Engineer: The target is an alpha/beta hydrolase from Tenacibaculum: MKPKLLIISDLWGFSNSNWISMYQKLLVNSYDIVLYDAPKLAAINATNLTEEEIHKQFVNGGIKKAVDKLVATETEKIDVLAFSIGGTIVWKAALKGLKVKSLLSVSSTRLRKETKKPKTEIQLLFGENDMYKPGKDWFKTLKVNYKVIEKLNHNMYKEQQIANLVCENLNITHHENINIR

The starting design is a 71-residue minibinder: QSLAERLEALEWRLEQAKKSAMREYEKARAKGDKAKMAAAEKEVDALMKLFDKTEDLIMEEEEKQKKKKNQ

The predicted pose of the binder on its target:
């Protein structure tokens, strides 16, 4: 039986998002994948809305709704791959009791505003040119594991090379978990 | 133009300024100009703080208007 992996979207969700298939293809043999559409978790209908309109709804209650929904829905210890605002949702959910075994978060937004780190295994991944990447002092204070990839920007997770890197790390972690002692 | 509308216009201008500052970072990096890279990073951080404060004020103002409408 394959372990469960939650994948939590950016603010656009997975509708009309071809990039998520790169991850599903690379992970399907290692994990039972469960997709969480961040706008749907937040009760946001993203259809025909601009990025700014969707962002406003997330900030004005949507993030809290998504966090509460995720905590209520997932009661077992789980591994999570999260993108952009999805990383913020899982970070906050873990602080509110979501049982996270590991979090790999790519291009997470709004983490600069967090003052507490969940007590779980966390790896953050940012492009050098991602303007939402936290400042150096934040990383020092939070003492969270992170990597910065040269020259890439906020949207790097939509590129095949990043999907390959992320999924390779997740498949290695899965293999190590199977080979217990 | 309401206070909320003025704040949203400011938020938009701050977003454009953040994007512009990030482009200056990218230009400085391409030239290997570490002093300009550091200056652009500080500008992005400062603009992000102003953006975050403006966002907070917008939410505050929207909550006030909801309460007035419900009275």
């Amino acid at each position: 039986m394959k372990p469960k992996l939650l994948i939590i979207s950016d603010l656009w969700g997975f509708s009309n998002s071809n990039w998520i298939s790169m991850y599903q293809k690379l992970l399907v043999n290692s994990y039972d994948i469960v997709l969480y559409d961040a706008p749907k978790l937040a009760a946001i209908n993203a259809t025909n809305l601009t990025e700014e309109e969707i962002h406003k709804q997330f900030v004005n209650g949507g993030i809290k709704k998504a966090v509460d929904k995720l905590v209520a829905t997932e009661t077992e210890k789980i591994d999570v791959l999260a993108f952009s605002i999805g990383g913020t949702i899982v970070w906050k959910a873990a602080l509110k009791g979501l049982k996270v075994k590991s979090l790999l978060s790519v291009s997470s937004t709004r983490l600069r505003k967090e003052t507490k780190k969940p007590k779980t295994e966390i790896q953050l991944l940012f492009g050098e040119n991602d303007m939402y990447k936290p400042g150096k002092d934040w990383f020092k204070t939070l003492k969270v594991n992170y990597k910065v990839i040269e020259k890439l920007n906020h949207n790097m997770y939509k590129e095949q090379q990043i999907a390959n890197l992320v999924c390779e790390n997740l498949n290695i972690t899965h293999h190590e978990n199977i080979n217990i002692r | 133009q309401s206070l909320a509308e003025r704040l949203e216009a400011l938020e938009w201008r701050l977003e454009q300024a953040k994007k512009s500052a990030m482009r200056e970072y990218e230009k400085a990096r391409a030239k290997g100009d570490k002093a300009k890279m550091a200056a652009a990073e500080k500008e992005v951080d400062a603009l992000m703080k102003l953006f975050d404060k403006t966002e907070d004020l917008i939410m505050e103002e929207e909550e006030k208007q909801k309460k007035k409408k419900n009275q």

Where do they meet?

Analyst: Two binder helices lie across a highly charged site. On the first, Glu15, Lys19 and Met22 meet the target loop carrying Asn129, Met131 and Tyr132, while Arg29 pairs with target Glu128 and Glu150. On the second, Asp52, Glu55 and Glu62 pair with target Arg112, Arg110 and Lys56, respectively. Every structure and outcome here comes from modeling the complex, and none is measured.

Engineer: Can I order R29K/N70G without worrying about losing binding?

Analyst: No, predicted binding drops, so the start remains the working design. Lys29 keeps both salt bridges to target Glu128 and Glu150 and no longer sits near the like charge of target Lys151. Position 70 has no lasting contact before or after. The contacts don't explain the decline.

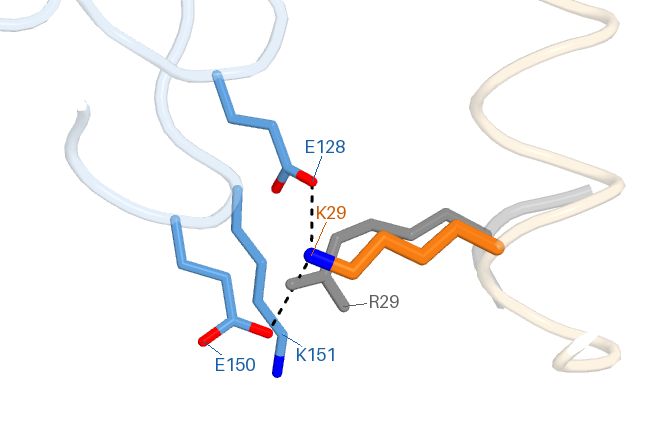
R29K by target Glu128, Glu150 and Lys151, with the old side chain gray, the new orange and target residues blue. These views use one predicted model apiece and draw its polar contacts as dashes; a bond that most other predictions lack is treated as absent in the text.

Engineer: How would you describe the impact of E8H/K19T/D52R?

Analyst: Strongly negative, most likely, with no reliable bound model. Glu8 pairs with target Lys56 in the working design, and Lys19 rests on target Met131. Reversing Asp52's charge beside target Arg112 could turn attraction into repulsion, though all three mutations may contribute.

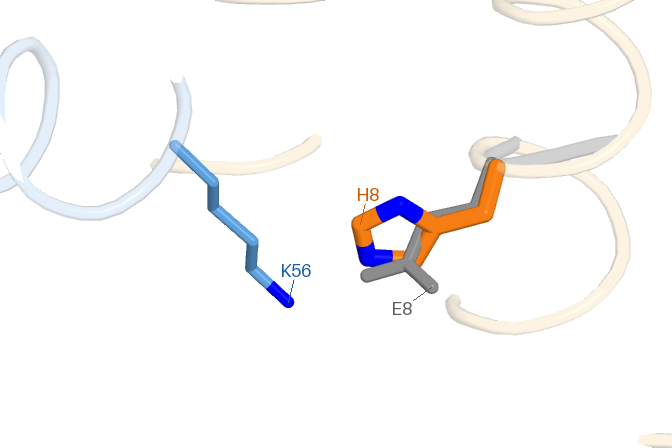
E8H near target Lys56, overlaid on the earlier pose.

Engineer: Can R29K/E55L/E62V be regarded as beneficial?

Analyst: No, it is predicted to be very detrimental, and its placement is uncertain. Alongside the conservative swap at 29, two acids become hydrophobic. Leucine and valine cannot reproduce Glu55's bonds to target His55 and Arg110 or Glu62's bridge to target Lys56.

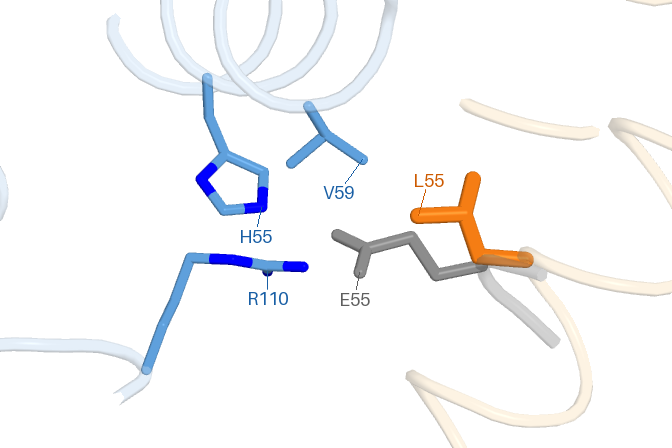
E55L near target His55, Val59 and Arg110, overlaid on the earlier pose.

Engineer: Would E8D/K18R be a stronger or weaker candidate?

Analyst: Weaker, the prediction suggests. Asp8 retains the bridge to target Lys56. Lys18 only grazes the target loop, whereas Arg18 packs against its Met131 and hydrogen-bonds to that residue's backbone. Binder Glu55 loses contact with target Val59, but no clear cause emerges.

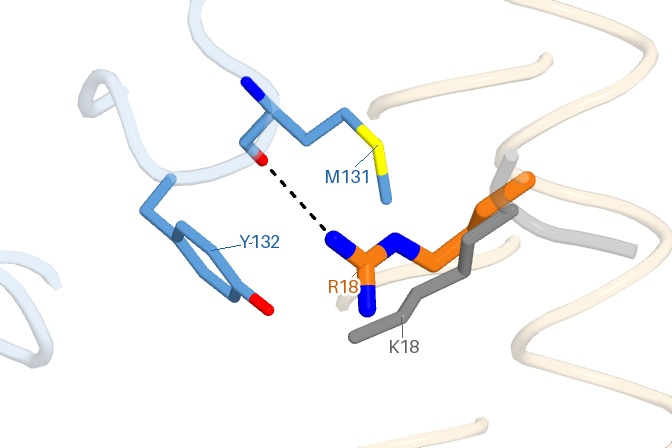
K18R by target Met131 and Tyr132.

Engineer: Tag E15P/D52Y/K66Q as better, worse or a tie.

Analyst: Far worse as modeled, with no dependable pose. Proline cannot make Glu15's hydrogen bond to target Tyr132 and may distort the first helix. Tyrosine lacks the charge Asp52 offers target Arg112. Lys66 is peripheral, only brushing target Asn60.

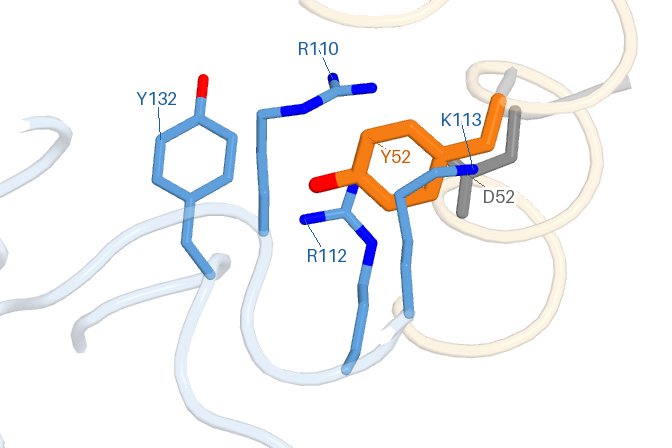
D52Y near target Arg110, Arg112, Lys113 and Tyr132, overlaid on the earlier pose.

Engineer: Does E55Q/M59Y improve or worsen binding?

Analyst: It worsens predicted binding greatly, leaving the arrangement unresolved. Glutamine keeps Glu55's shape but cannot form its salt bridge with target Arg110. Tyrosine may also be too bulky where Met59 meets target Val59 and Asn60.

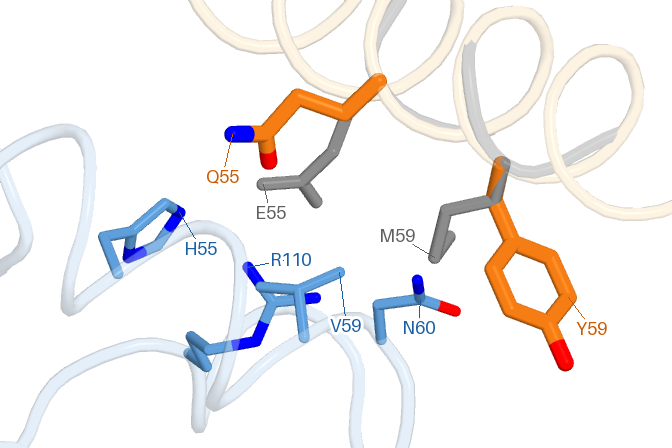
E55Q/M59Y near target His55, Val59, Asn60 and Arg110, overlaid on the earlier pose.

Engineer: Is E26I/V44R safe to order?

Analyst: Yes, predicted binding improves, and this becomes the working design. Ile26 lies against target Asn129, as the glutamate does. Val44 hardly reaches target Met131, but the longer Arg44 hydrogen-bonds to the backbone of target Met131 and Lys133, despite the latter's positive charge. Binder Lys18 also settles against target Met131. The backbone bonds plausibly help, though neither mutation is tested alone.

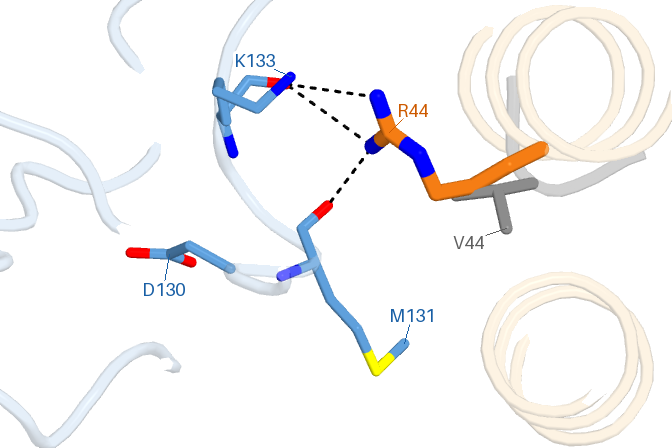
V44R by target Asp130, Met131 and Lys133.

Engineer: What impact does K18P/R44A have?

Analyst: Negative, most likely. Ala44 loses both backbone hydrogen bonds, and Pro18 keeps little of the lysine's contact with target Met131 while risking a helix kink. Binder Met48 picks up packing on that methionine, apparently not enough to compensate.

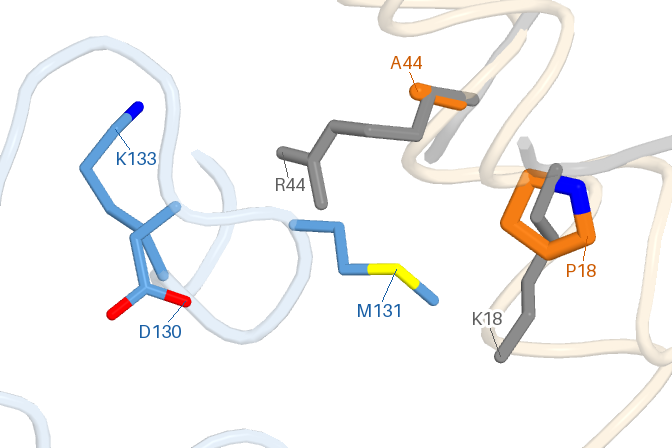
K18P/R44A by target Asp130, Met131 and Lys133.

Engineer: Is E15F/R29K/D56G beneficial for engaging the target?

Analyst: No, it is computed to be highly detrimental, with no convincing complex. Glu15 only skims target Met131 and Tyr132 here, and phenylalanine adds bulk. Lys29 keeps its positive charge. Gly56 removes Asp56's bridge to target Lys113 and could loosen the second helix.

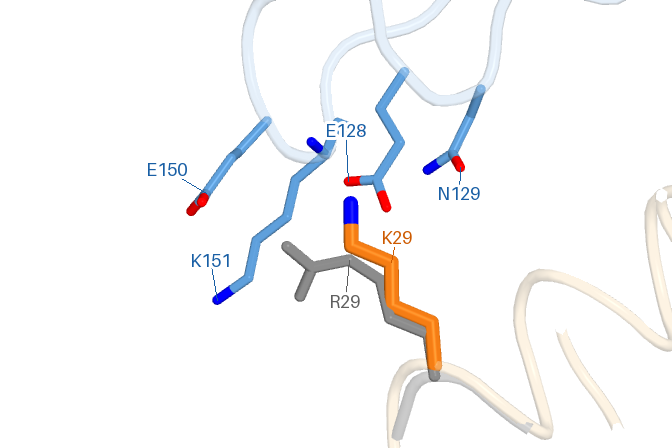
R29K near target Glu128, Asn129, Glu150 and Lys151, overlaid on the earlier pose.

Engineer: Is E8L/K19A/R29M stronger or weaker?

Analyst: Much weaker, it seems, and the model cannot place it reliably. Uncharged residues cannot maintain Glu8's bridge to target Lys56 or Arg29's to target Glu128 and Glu150. Alanine also removes most of the side chain Lys19 lays on target Met131.

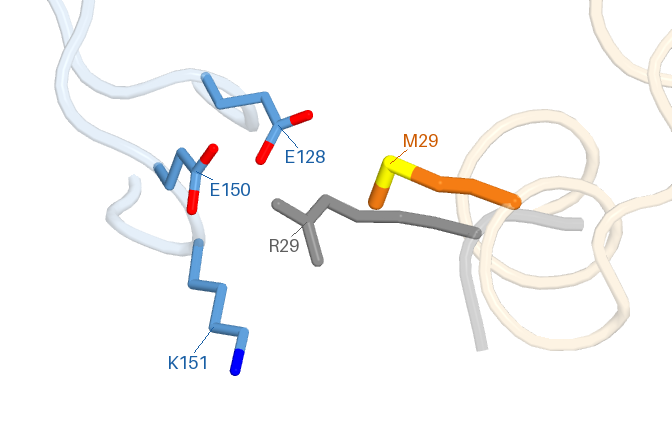
R29M near target Glu128, Glu150 and Lys151.

Engineer: How do you tag M22L/D52Q/M59H?

Analyst: Far worse in prediction, without a trustworthy pose. Branched leucine may fit target Asn129 and Met131 differently from Met22, and histidine brings polarity to Met59's contact with target Val59. Gln52 gives up the acid beside target Arg112 and Lys113. That loss recurs among the poor variants, always with other mutations.

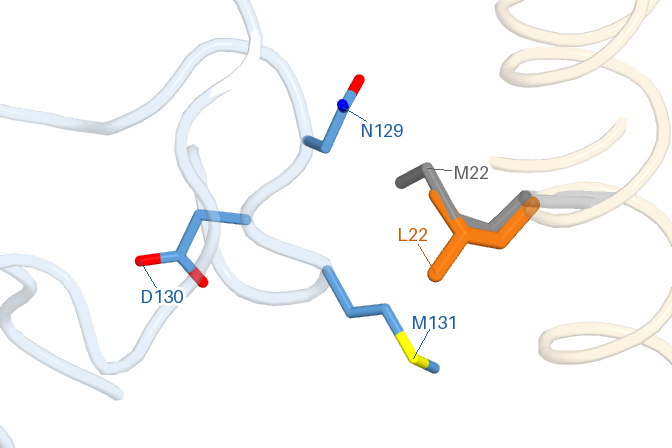
M22L near target Asn129, Asp130 and Met131, overlaid on the earlier pose.

Engineer: Can you tell whether L14I/F51Y/M59L improves or worsens binding?

Analyst: It improves predicted binding and becomes the working design. Leu59 extends the methionine's contact with target Val59 to Asn60. Tyr51 just reaches target His55 and Arg112, while position 14 stays off the interface. Binder Glu41 gains a bridge to target Lys136. Several small adjustments may add up.

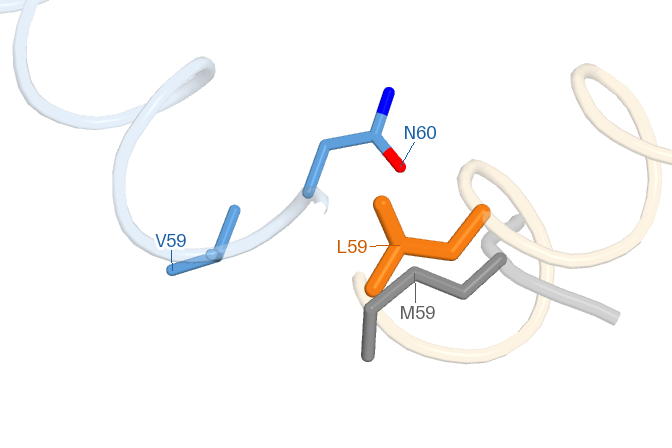
M59L by target Val59 and Asn60.

Engineer: Can I order E8W/D45H/E62M without losing binding?

Analyst: Yes, predicted binding holds steady, though the working design stays unchanged. Trp8 trades a salt bridge for packing on target Lys56 and Val59. His45 and Met62 turn glancing contacts into packing on target Gly135 and Asn60, respectively. The added surface may offset the bridges lost at binder positions 8 and 41.

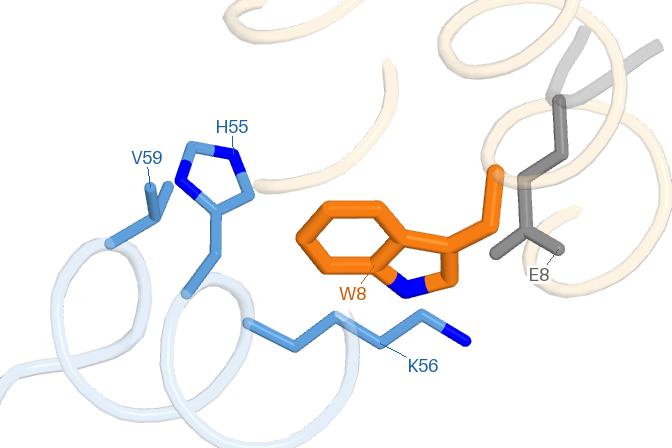
E8W by target His55, Lys56 and Val59.

Engineer: How would you describe the effect of E5Q/K18M/M48L?

Analyst: Positive, most likely, so all three carry forward. Met18 covers target Tyr132 as well as Met131, an exposed pair that should suit a flexible hydrophobic side chain. Leu48 preserves packing on target Arg112 and Tyr132, and position 5 makes no contact. Binder Tyr51 now meets that tyrosine too, and Glu62 pairs with target Lys56.

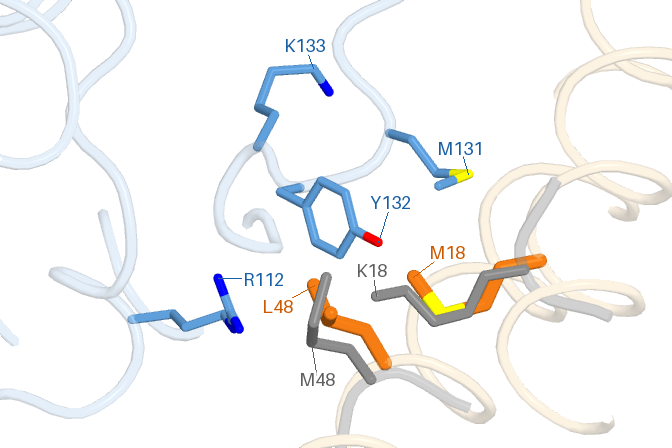
K18M/M48L by target Arg112, Met131, Tyr132 and Lys133.

Engineer: Can E15A/E41W/L48N be considered beneficial?

Analyst: No, it is predicted to be severely detrimental. Ala15 loses the hydrogen bond to target Tyr132. Asn48 hydrogen-bonds to target Arg112 but leaves the tyrosine, as does binder Met18. Trp41 replaces a bridge to target Lys133 with packing, and binder Arg44 loses its backbone bond there. Uncovering the tyrosine is a plausible cause.

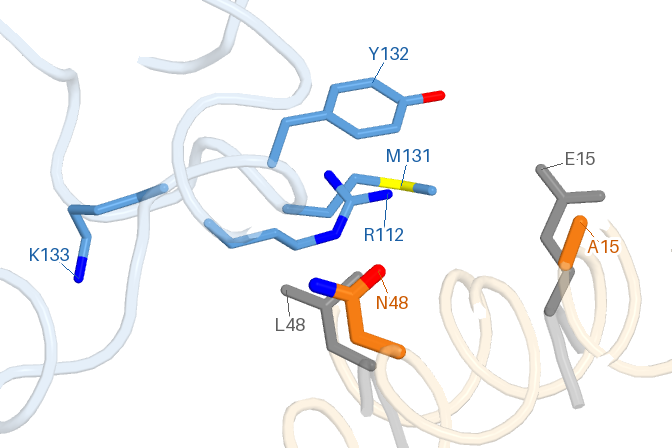
E15A/L48N by target Arg112, Met131, Tyr132 and Lys133.

Engineer: Would S20V/R29K/A35K be stronger or weaker?

Analyst: Neither; it seems equivalent in the model and is not adopted. Positions 20 and 35 stay clear of the target. Lys29 keeps the bridges to target Glu128 and Glu150, and binder Glu41 loses its bridge to target Lys133 at no evident cost.

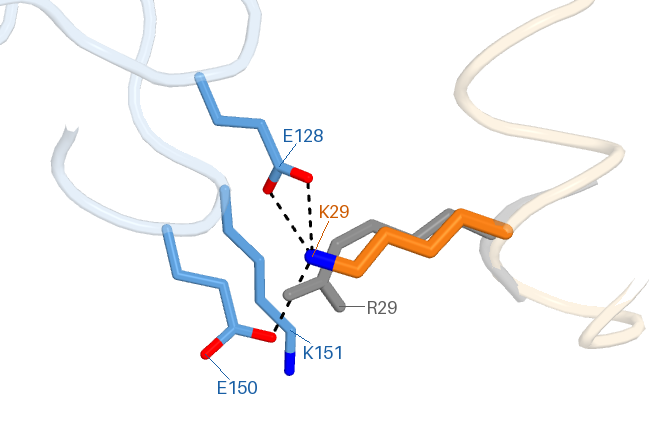
R29K by target Glu128, Glu150 and Lys151.

Engineer: Better, worse or a tie for R29I/D45E/L59M?

Analyst: Worse, by prediction. Ile29 forfeits both salt bridges and scarcely reaches target Glu128. Glu45 makes fuller contact with target Gly135, and Met59 still rests on target Val59. The missing positive charge is the likeliest explanation.

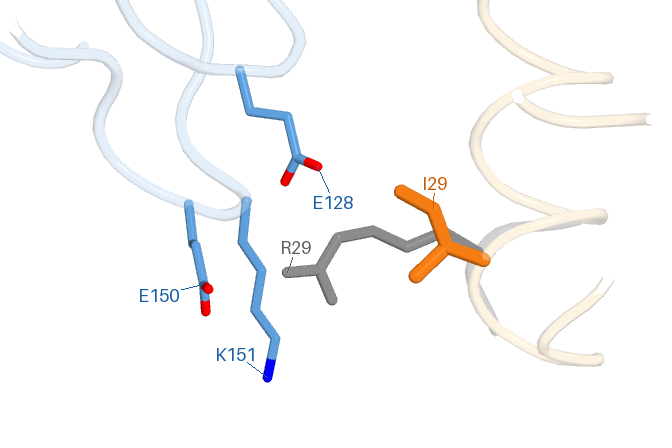
R29I by target Glu128, Glu150 and Lys151.

Engineer: Does R29K/D45N improve or worsen binding?

Analyst: Neither; it looks neutral in the prediction, so the working design stands. Lys29 again holds both target glutamates. Asn45 turns a faint contact into hydrogen bonds with target Asp137 and the Gly135 backbone, yet the variant gains nothing overall.

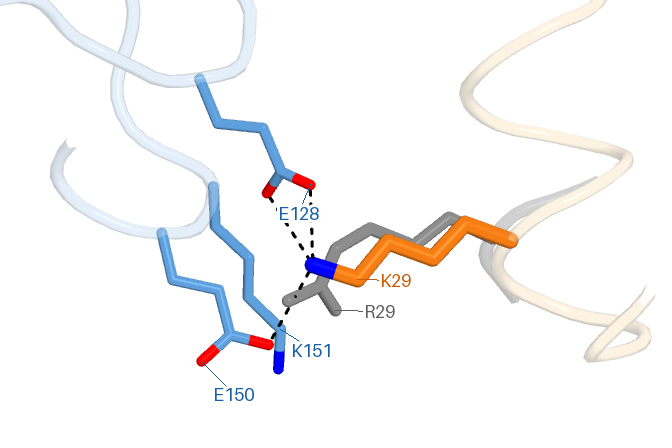
R29K by target Glu128, Glu150 and Lys151.

Engineer: Which design comes out best?

Analyst: The one carrying E5Q/L14I/K18M/E26I/V44R/M48L/F51Y/M59L: QSLAQRLEALEWRIEQAMKSAMREYIKARAKGDKAKMAAAEKERDALLKLYDKTEDLILEEEEKQKKKKNQ

It is predicted to bind far better than the start, with a confidently modeled interface.

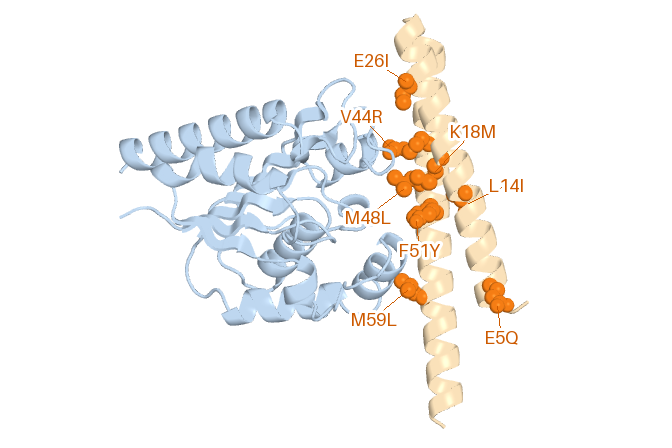
The final complex, target pale blue and binder pale orange, with side chains that differ from the start as orange spheres.

Engineer: What does this target want from a binder?

Analyst: The predictions favor hydrophobic packing framed by complementary charges. Binder Met18, Leu48 and Tyr51 surround target Tyr132, with Glu15 hydrogen-bonding to it. Lys19, Met22 and Ile26 line the same target loop at Met131 and Asn129, Arg44 bonds to its backbone, and Leu59 covers target Val59.

They also favor acids at binder positions 52, 55 and 56, facing target Arg112, Arg110 and Lys113, and a positive charge at 29 for target Glu128 and Glu150. Arginine is the safer choice there, though lysine ties in two variants. Positions 8, 45 and 62 appear more flexible.

Variants that remove those central charges, strip contacts from target Tyr132 or put proline or glycine within the helices fare poorly in the models. Because the mutations come in groups, each position's role remains an inference.